# Side-chain substitutions in a minibinder against a UPF0175 family protein

The target was a UPF0175 family protein from Endozoicomonas.

Target sequence: MEMFGIRDLRERSGDFSRTAESGQLAMITKRDTPLMVGIPFTKKLLEQGIDLNLAIHLFQNRLFTLAKAARIASKSLTEFIHVLGTMGIDVVVYDPDELDRDLDSLSS

Starting binder sequence: MSFEEASEKLQRILLILAYKGKFDNAAIEEMIKAVERFDAGEASKDDAVAVLRKYKKILDEQQ

Predicted structure:
């Protein structure tokens, strides 16, 4: 996800266009306050619809938890996990040692 | 660690196990229930961790 202030929309319009063409969200801010999110108009958006596509983006960018993203998609947590699993993309970077560290940190 | 931090870590671990593991639906449902019970305040953090550790060990054996 790329961040753009109001002035950036005029002064960095090329970067804004490239963000959309790369399939990334654009967050538009005013004085560091979130104002609007731009969703790239892609084949995935057309196939998934706005709600599911946005939910996946917000989850991937760590803006929403899994449960909040599932709610945006109007899916149960189970349904949303299965959708993520069927996409064939590494939605979460996997490191076996990181998983062990996370489990250990939760047990402390 | 705050409740919110624990919830986020548990949800990430659940997703990784569900995405990368070759678990059947019953196993995935058990993991989901364990995390949901923690989020609802019905189970301890350690209870959820115990379930996820069980499946992490199984995943490691598949690798």
């Amino acid at each position: 996800m790329e961040m753009f202030g109001i002035r950036d929309l005029r002064e960095r319009s090329g970067d804004f266009s490239r963000t959309a063409e790369s399939g990334q969200l654009a967050m538009i801010t005013k004085r560091d306050t979130p104002l609007m999110v731009g969703i790239p108009f892609t084949k995935k958006l057309l196939e998934q619809g706005i709600d599911l596509n946005l939910a996946i983006h917000l989850f991937q960018n760590r803006l929403f938890t899994l449960a909040k993203a599932a709610r945006i998609a109007s899916k149960s947590l189970t349904e949303f996990i299965h959708v993520l699993g069927t996409m064939g993309i590494d939605v979460v970077v996997y490191d076996p040692d990181e998983l062990d560290r996370d489990l250990d940190s939760l047990s402390s | 660690m705050s409740f919110e931090e624990a919830s986020e870590k548990l949800q990430r671990i659940l997703l990784i196990l569900a995405y990368k593991g070759k678990f059947d639906n019953a196993a995935i449902e058990e993991m989901i229930k364990a995390v949901e019970r923690f989020d609802a305040g019905e189970a301890s953090k350690d209870d959820a961790v115990a379930v996820l550790r069980k499946y992490k060990k199984i995943l490691d054996e598949q690798q």

All structures and binding outcomes described here were computed, and none was measured.

## Round 1: Y19Q

Against the starting design, the Y19Q variant won on predicted affinity. In binder helix 1, tyrosine had rested on target G85 and hydrogen-bonded to the backbone of I89. Glutamine bonded to the target backbone at L84, I89 and V91, suggesting that a flexible amide suited this exposed main chain. The variant became the incumbent.

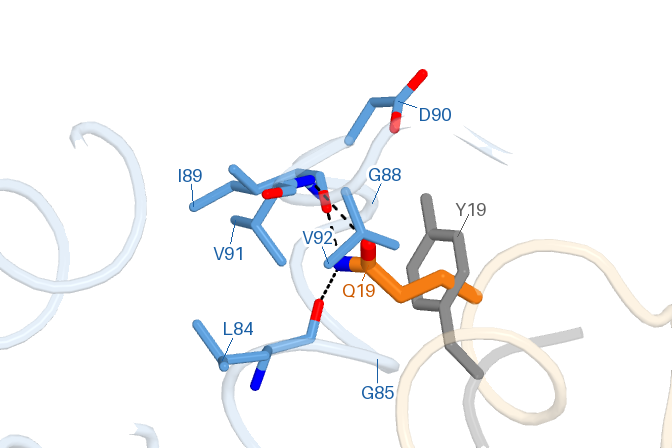
Y19Q near target L84, G85, I89 and V91, with the old side chain gray, the new one orange and target residues blue. Here and below, any dashes link polar atoms that lie close in one sampled model; some don't hold up in repeat predictions, and the text doesn't count them.

## Round 2: D39L and D46L

According to the model, D39L with D46L likely enhanced binding. Neither aspartate had engaged the target firmly. Binder L39, in helix 2, grazed target A67, while L46, in helix 3, settled against target S107. Shedding negative charge near an acidic target segment may have helped, but this round did not separate the substitutions. Both were carried forward.

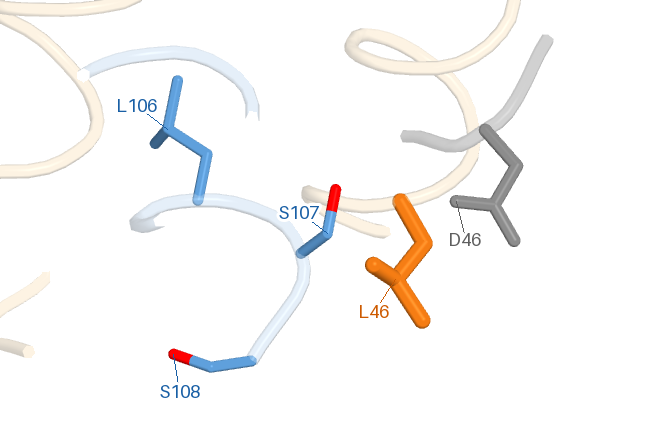
D46L beside target L106, S107 and S108.

## Round 3: E36N and K45G

The model suggested that E36N with K45G left affinity lower than before. The shorter side chain at binder position 36 only brushed target L77, where glutamate had packed. Glycine at 45 gave up lysine's packing and backbone hydrogen bond with target L106, and may have loosened helix 3. The incumbent stayed.

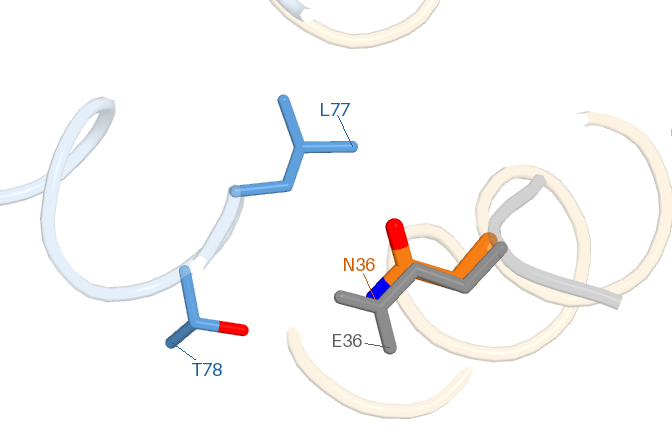
E36N beside target L77 and T78.

## Round 4: E36F and R53N

Modeled together, E36F and R53N appeared to impair binding. Binder F36 lay against target A67 and L77. In helix 3, N53 still touched target L103 but lacked arginine's salt bridge to D104 and hydrogen bond to S107. Those losses may have outweighed the added aromatic packing, and neither substitution was kept.

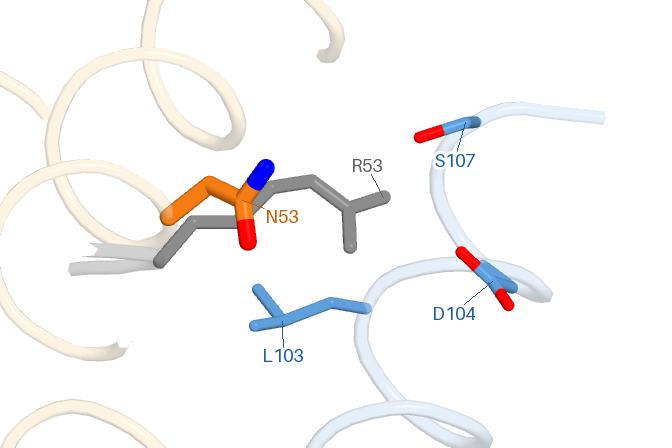
R53N with target L103, D104 and S107.

## Round 5: R12I and Q19W

Compared with the incumbent, R12I with Q19W was computed to be far worse. Binder R12, in helix 1, had formed salt bridges with target E98 and D102 despite the nearby positive R62, while binder Q19 made only light contact in this incumbent. The variant could not be placed reliably, so lost charge pairing and tryptophan's bulk remained only possible causes.

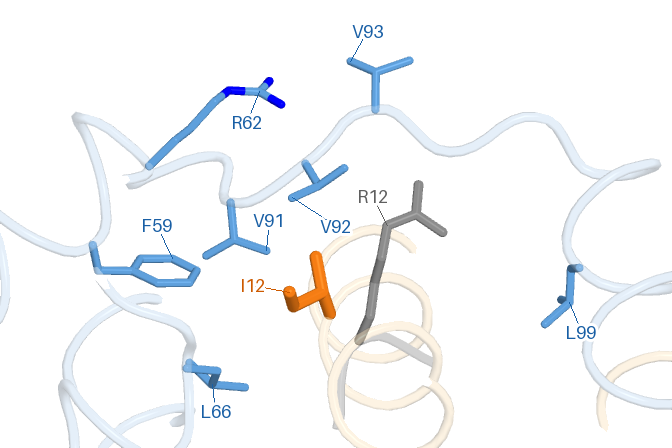
R12I among target F59, R62, L66, V93 and L99.

## Round 6: K20N and I32G

K20N with I32G was a large predicted gain for binding. Binder position 20 stayed against target Y94, while glycine at 32, in helix 2, gave up isoleucine's packing on target T78 and I81. Binder L14 and V35 newly reached target L77. Removing bulk perhaps let the helices seat differently, although neither substitution was tested alone. Both entered the incumbent.

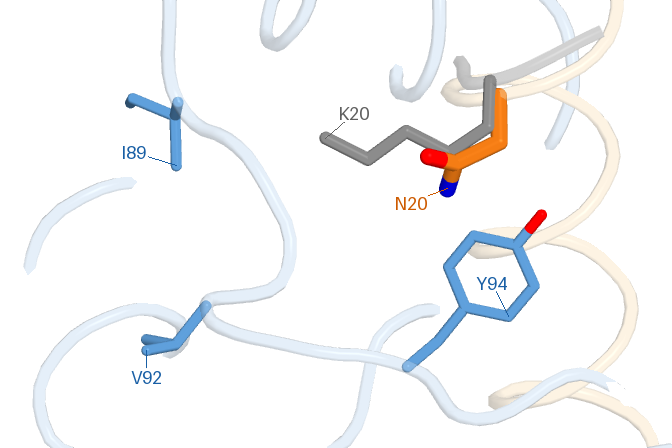
K20N near target I89, V92 and Y94.

## Round 7: Q19V and R53K

The variant carrying Q19V and R53K tied with the incumbent on predicted affinity. Valine traded a hydrogen bond to the target's I89 backbone for packing along I89 to V92. Lysine preserved the links to target D104 and S107, losing the bond to the L103 backbone. New packing and conserved charge plausibly covered the losses. The incumbent was retained.

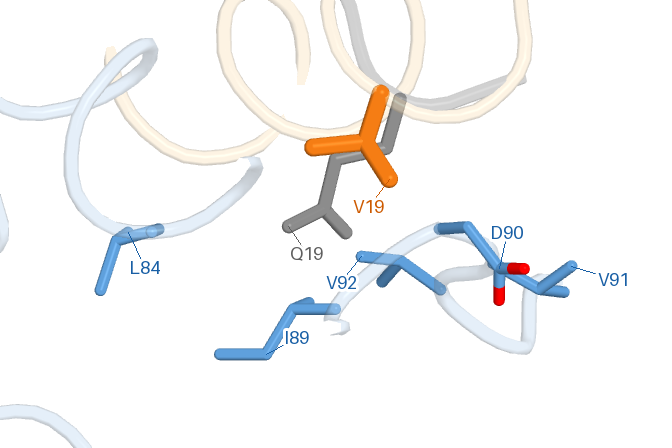
Q19V alongside target I89, D90, V91 and V92.

## Round 8: L46D

By the model's account, L46D likely had no effect on binding. Restoring aspartate reduced the packing against target S107 to a glancing touch. That contact therefore seemed dispensable here, a reason not to credit round 2 to binder L46 alone. The incumbent kept its leucine.

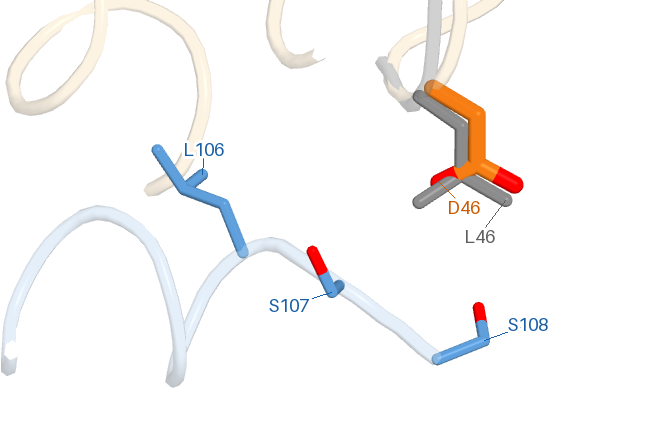
L46D next to target L106, S107 and S108.

## Round 9: L14K and L59F

The model indicated that L14K with L59F left affinity higher than before. In helix 1, binder L14 had lain against target L77 and I81; lysine instead packed against and hydrogen-bonded to T78, as its long stem and polar tip allow. In helix 3, binder position 59 moved from target Y94 to L99, a suitable partner for phenylalanine. The pose also shifted, further blurring the credit. Both substitutions were kept.

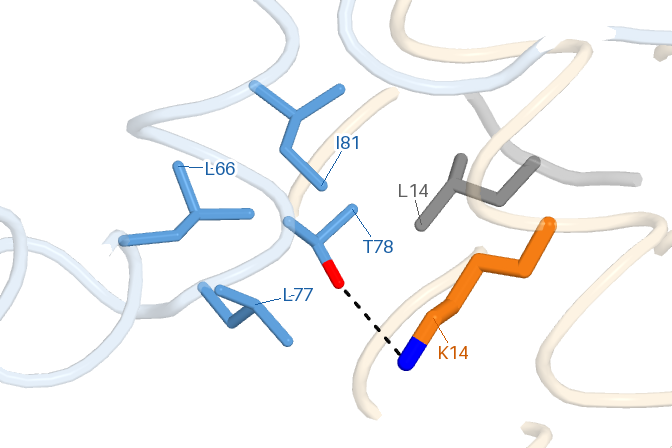
L14K with target L66, L77, T78 and I81.

## Round 10: I28N

When I28N was modeled, it appeared to impair binding severely. Isoleucine in binder helix 2 had nestled against target T78, E79 and H82. Asparagine found no lasting partner, and binder K14 and L15 also lost target T78. This lone substitution suggested that nonpolar bulk at 28 supported the surrounding patch. It was discarded.

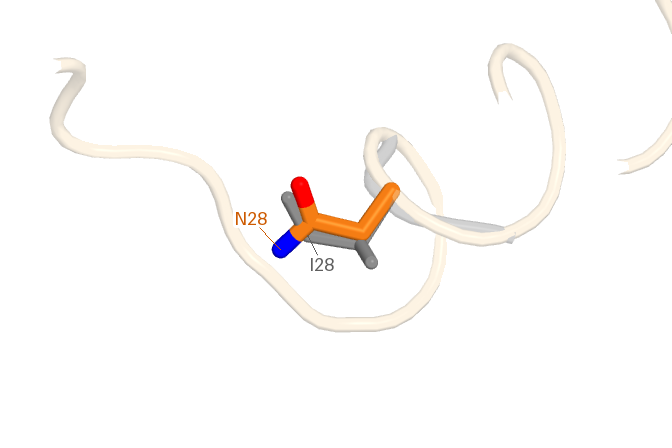
I28N, with the old binder laid onto the new pose and no target residue near enough to draw.

## Round 11: V49A

With the incumbent as reference, V49A was predicted to bind worse. Alanine in helix 3 still touched target L106, but binder K9 and L10 no longer did. Valine's extra bulk probably helped organize the cluster around that leucine, and valine stayed.

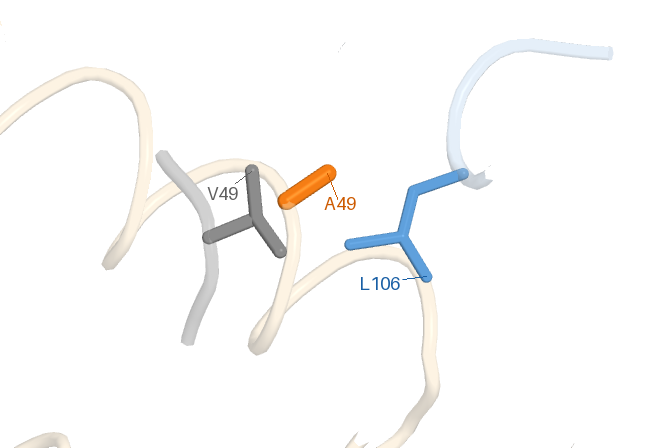
V49A beside target L106, with the old binder laid onto the new pose.

## Round 12: I13R and Q19A

I13R with Q19A was a large predicted loss for binding. Binder I13, in helix 1, had fitted among target L99, D102 and L103, and Q19 had bonded to the target backbone at V91 and V92. No dependable pose emerged, so a mismatch between arginine and the leucine-lined site could only be inferred. The incumbent stood.

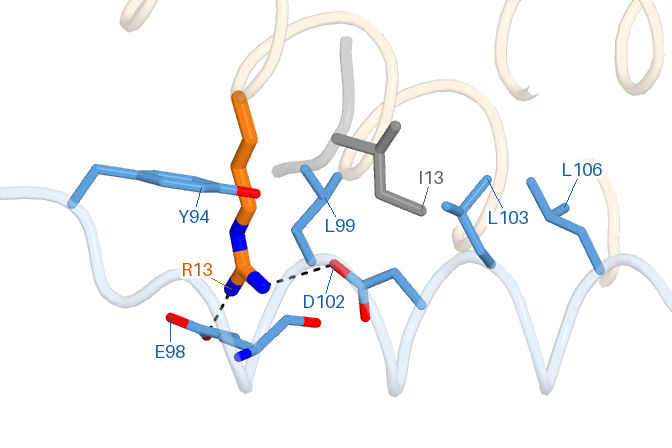
I13R among target L99, D102, L103 and L106.

## Round 13: N20G and L46D

Against the incumbent, the variant with N20G and L46D lost heavily on predicted affinity. Binder N20 had contacted target Y94, and L46 target S107, but the variant's placement was uncertain. Because L46D had been neutral in an earlier background, suspicion fell on glycine, which removed a side chain and could have destabilized the end of helix 1. Neither was kept.

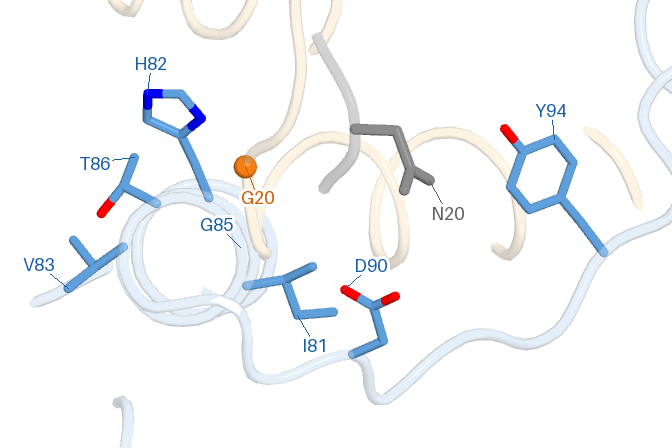
N20G near target H82, G85, D90 and Y94, with the variant laid onto the earlier design's pose.

## Round 14: G21N and V49D

Judging from the model, G21N with V49D likely diminished binding greatly. Binder loop position 21 went from skimming target H82 to packing against T86. Position 49 left target L106 for S107, and binder N20 lost target Y94. Aspartate probably made a poor neighbor for leucine, consistent with the preference for valine in round 11. The pair was dropped.

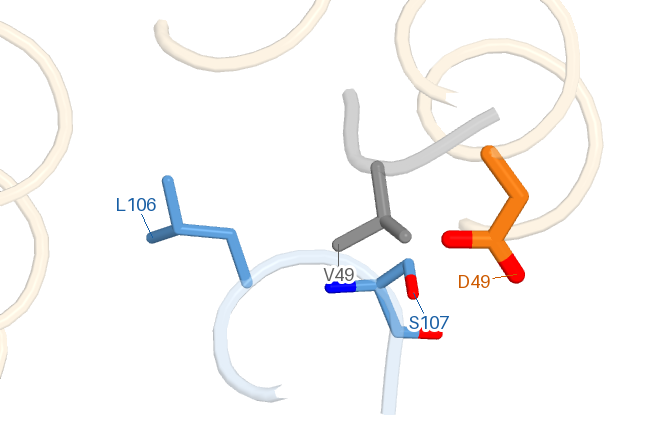
V49D near target L106 and S107, with the old binder laid onto the new pose.

## Round 15: R12K and Q19K

The model suggested that R12K with Q19K left affinity far lower than before. Binder K12 paired with target E98 and D102 but lacked arginine's bond to the V93 backbone. Binder K19 touched target V92 without glutamine's backbone bonds. Lysine's charge apparently could not replace the hydrogen-bonding geometry of the earlier side chains, which were retained.

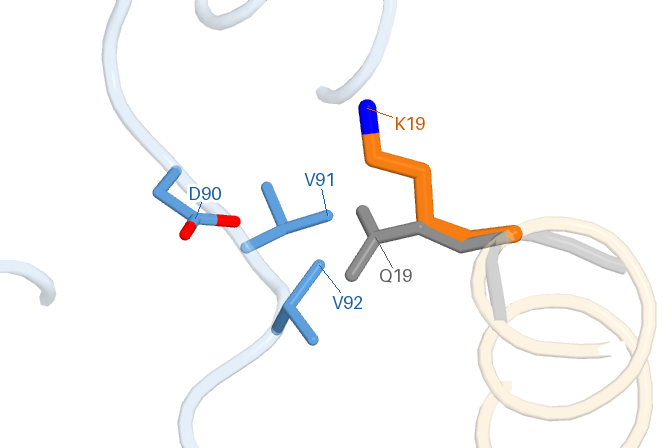
Q19K near target D90, V91 and V92, with the old binder laid onto the new pose.

## Round 16: Q19L and F23I

In the model, Q19L with F23I appeared to weaken binding sharply. The pose shifted, taking binder position 19 from the target's V91 and V92 to F64. Binder loop position 23 lost its backbone hydrogen bond to target H82, presumably through repositioning, since isoleucine has the same backbone groups. The incumbent remained.

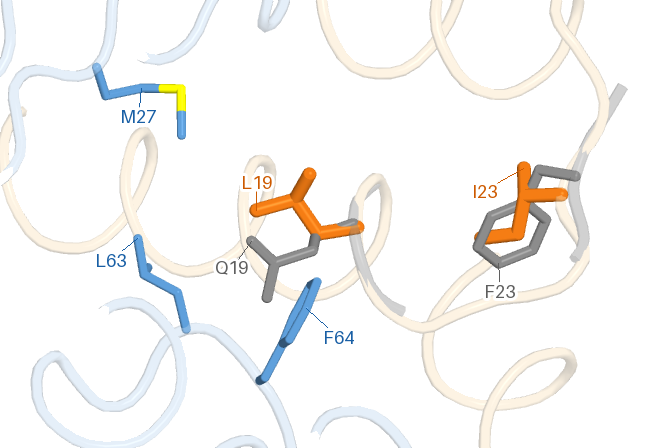
Q19L and F23I with target M27, L63 and F64, the old binder laid onto the new pose.

## Round 17: A18L and Q19L

Set beside the incumbent, A18L with Q19L was computed to be far worse. The backbone of binder A18 had bonded to target H82. In a shifted pose, binder L18 met target P34, and L19 met target L63 and F64. These hydrophobic contacts seemingly did not compensate for leaving the earlier site, and neither leucine was adopted.

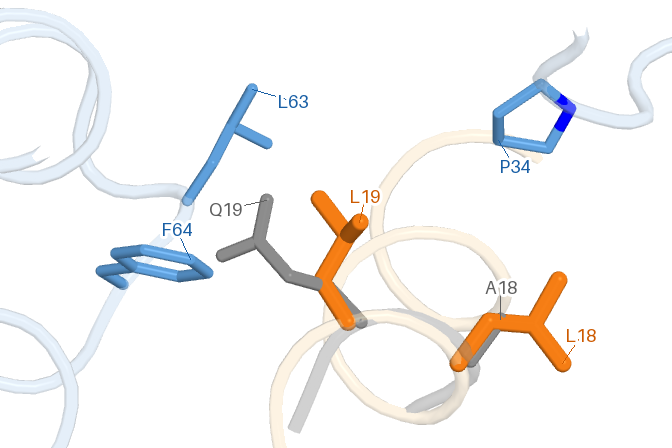
A18L and Q19L with target P34, L63 and F64, the old binder laid onto the new pose.

## Round 18: N20T and K45I

N20T with K45I was a predicted loss for binding. The binder took a different pose, in which T20 had no stable partner and I45 lay against target V92 and Y94. Gone were asparagine's contact with target Y94 and lysine's bond to the L106 backbone, either of which may have steadied the earlier arrangement. The incumbent was unchanged.

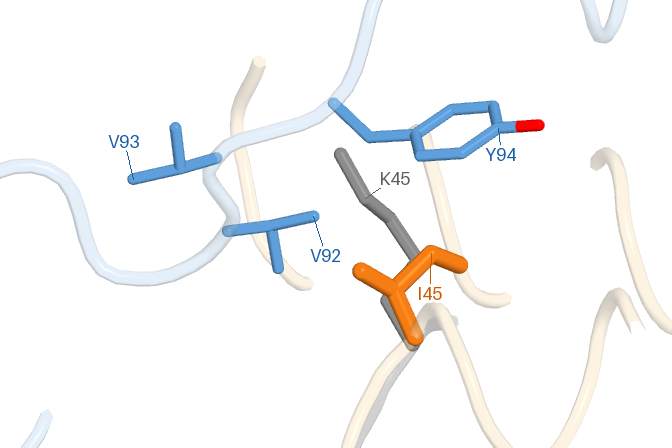
K45I near target V92, V93 and Y94, with the old binder laid onto the new pose.

## Round 19: M1I and R53V

The variant with M1I and R53V lost to the incumbent by a wide margin on predicted affinity. At the binder's N-terminus, isoleucine only grazed target S105 and L106, where methionine had packed. Valine at 53 scarcely reached target L103 and lost arginine's polar links to L103, D104 and S107. As in round 4, a short, neutral residue there was a plausible cause. Neither substitution was kept.

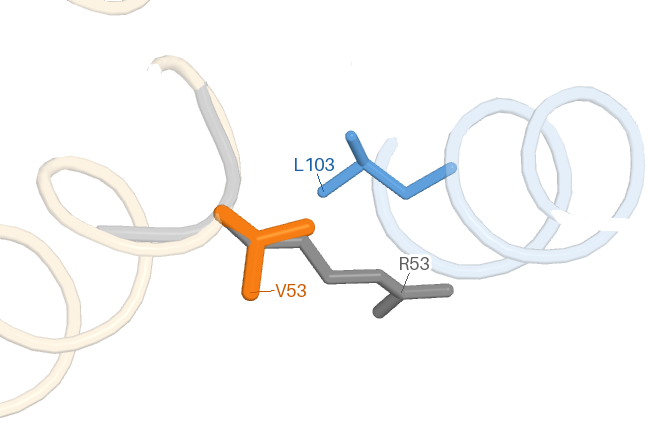
R53V beside target L103, with the old binder laid onto the new pose.

## The resulting design

The best design overall was the incumbent from round 9, predicted to bind far better than the start. It carried L14K, Y19Q, K20N, I32G, D39L, D46L and L59F.

Final binder sequence: MSFEEASEKLQRIKLILAQNGKFDNAAIEEMGKAVERFLAGEASKLDAVAVLRKYKKIFDEQQ

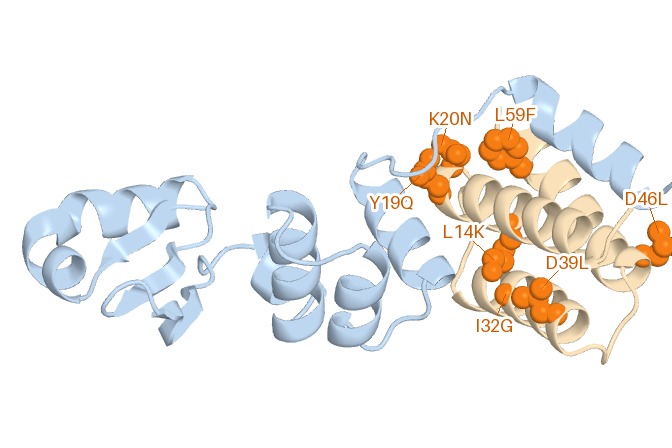
The final complex, with the target pale blue, the binder pale orange and side chains that differ from the start as orange spheres.

## What the predictions favored

Along the target helix bearing L99, L103 and L106, the predictions favored nonpolar packing from binder L10, I13, V49 and F59, with the clearest evidence for valine at 49. Long, positive side chains bordered this patch: binder K9, R12, R53 and K56 paired with the target's acidic residues, and K45 reached its backbone. Lysine appeared acceptable at 53.

Around target T78 to H82, the favored design had hydrophobic isoleucine at binder position 28 and backbone hydrogen bonds from A18 and F23. Lysine at 14 and glycine at 32 accompanied gains, though only in paired substitutions. At the target loop from D90 to Y94, the predictions favored a backbone-bonding glutamine at binder position 19, with valine tolerated alongside R53K, and asparagine at 20 against target Y94.

The predictions most directly disfavored asparagine at binder position 28 and alanine at 49. Paired substitutions also argued, less directly, against charge at 13 or 49, short neutral residues at 45 or 53, replacing R12, glycine or threonine at 20, and tryptophan, alanine, lysine or leucine at 19.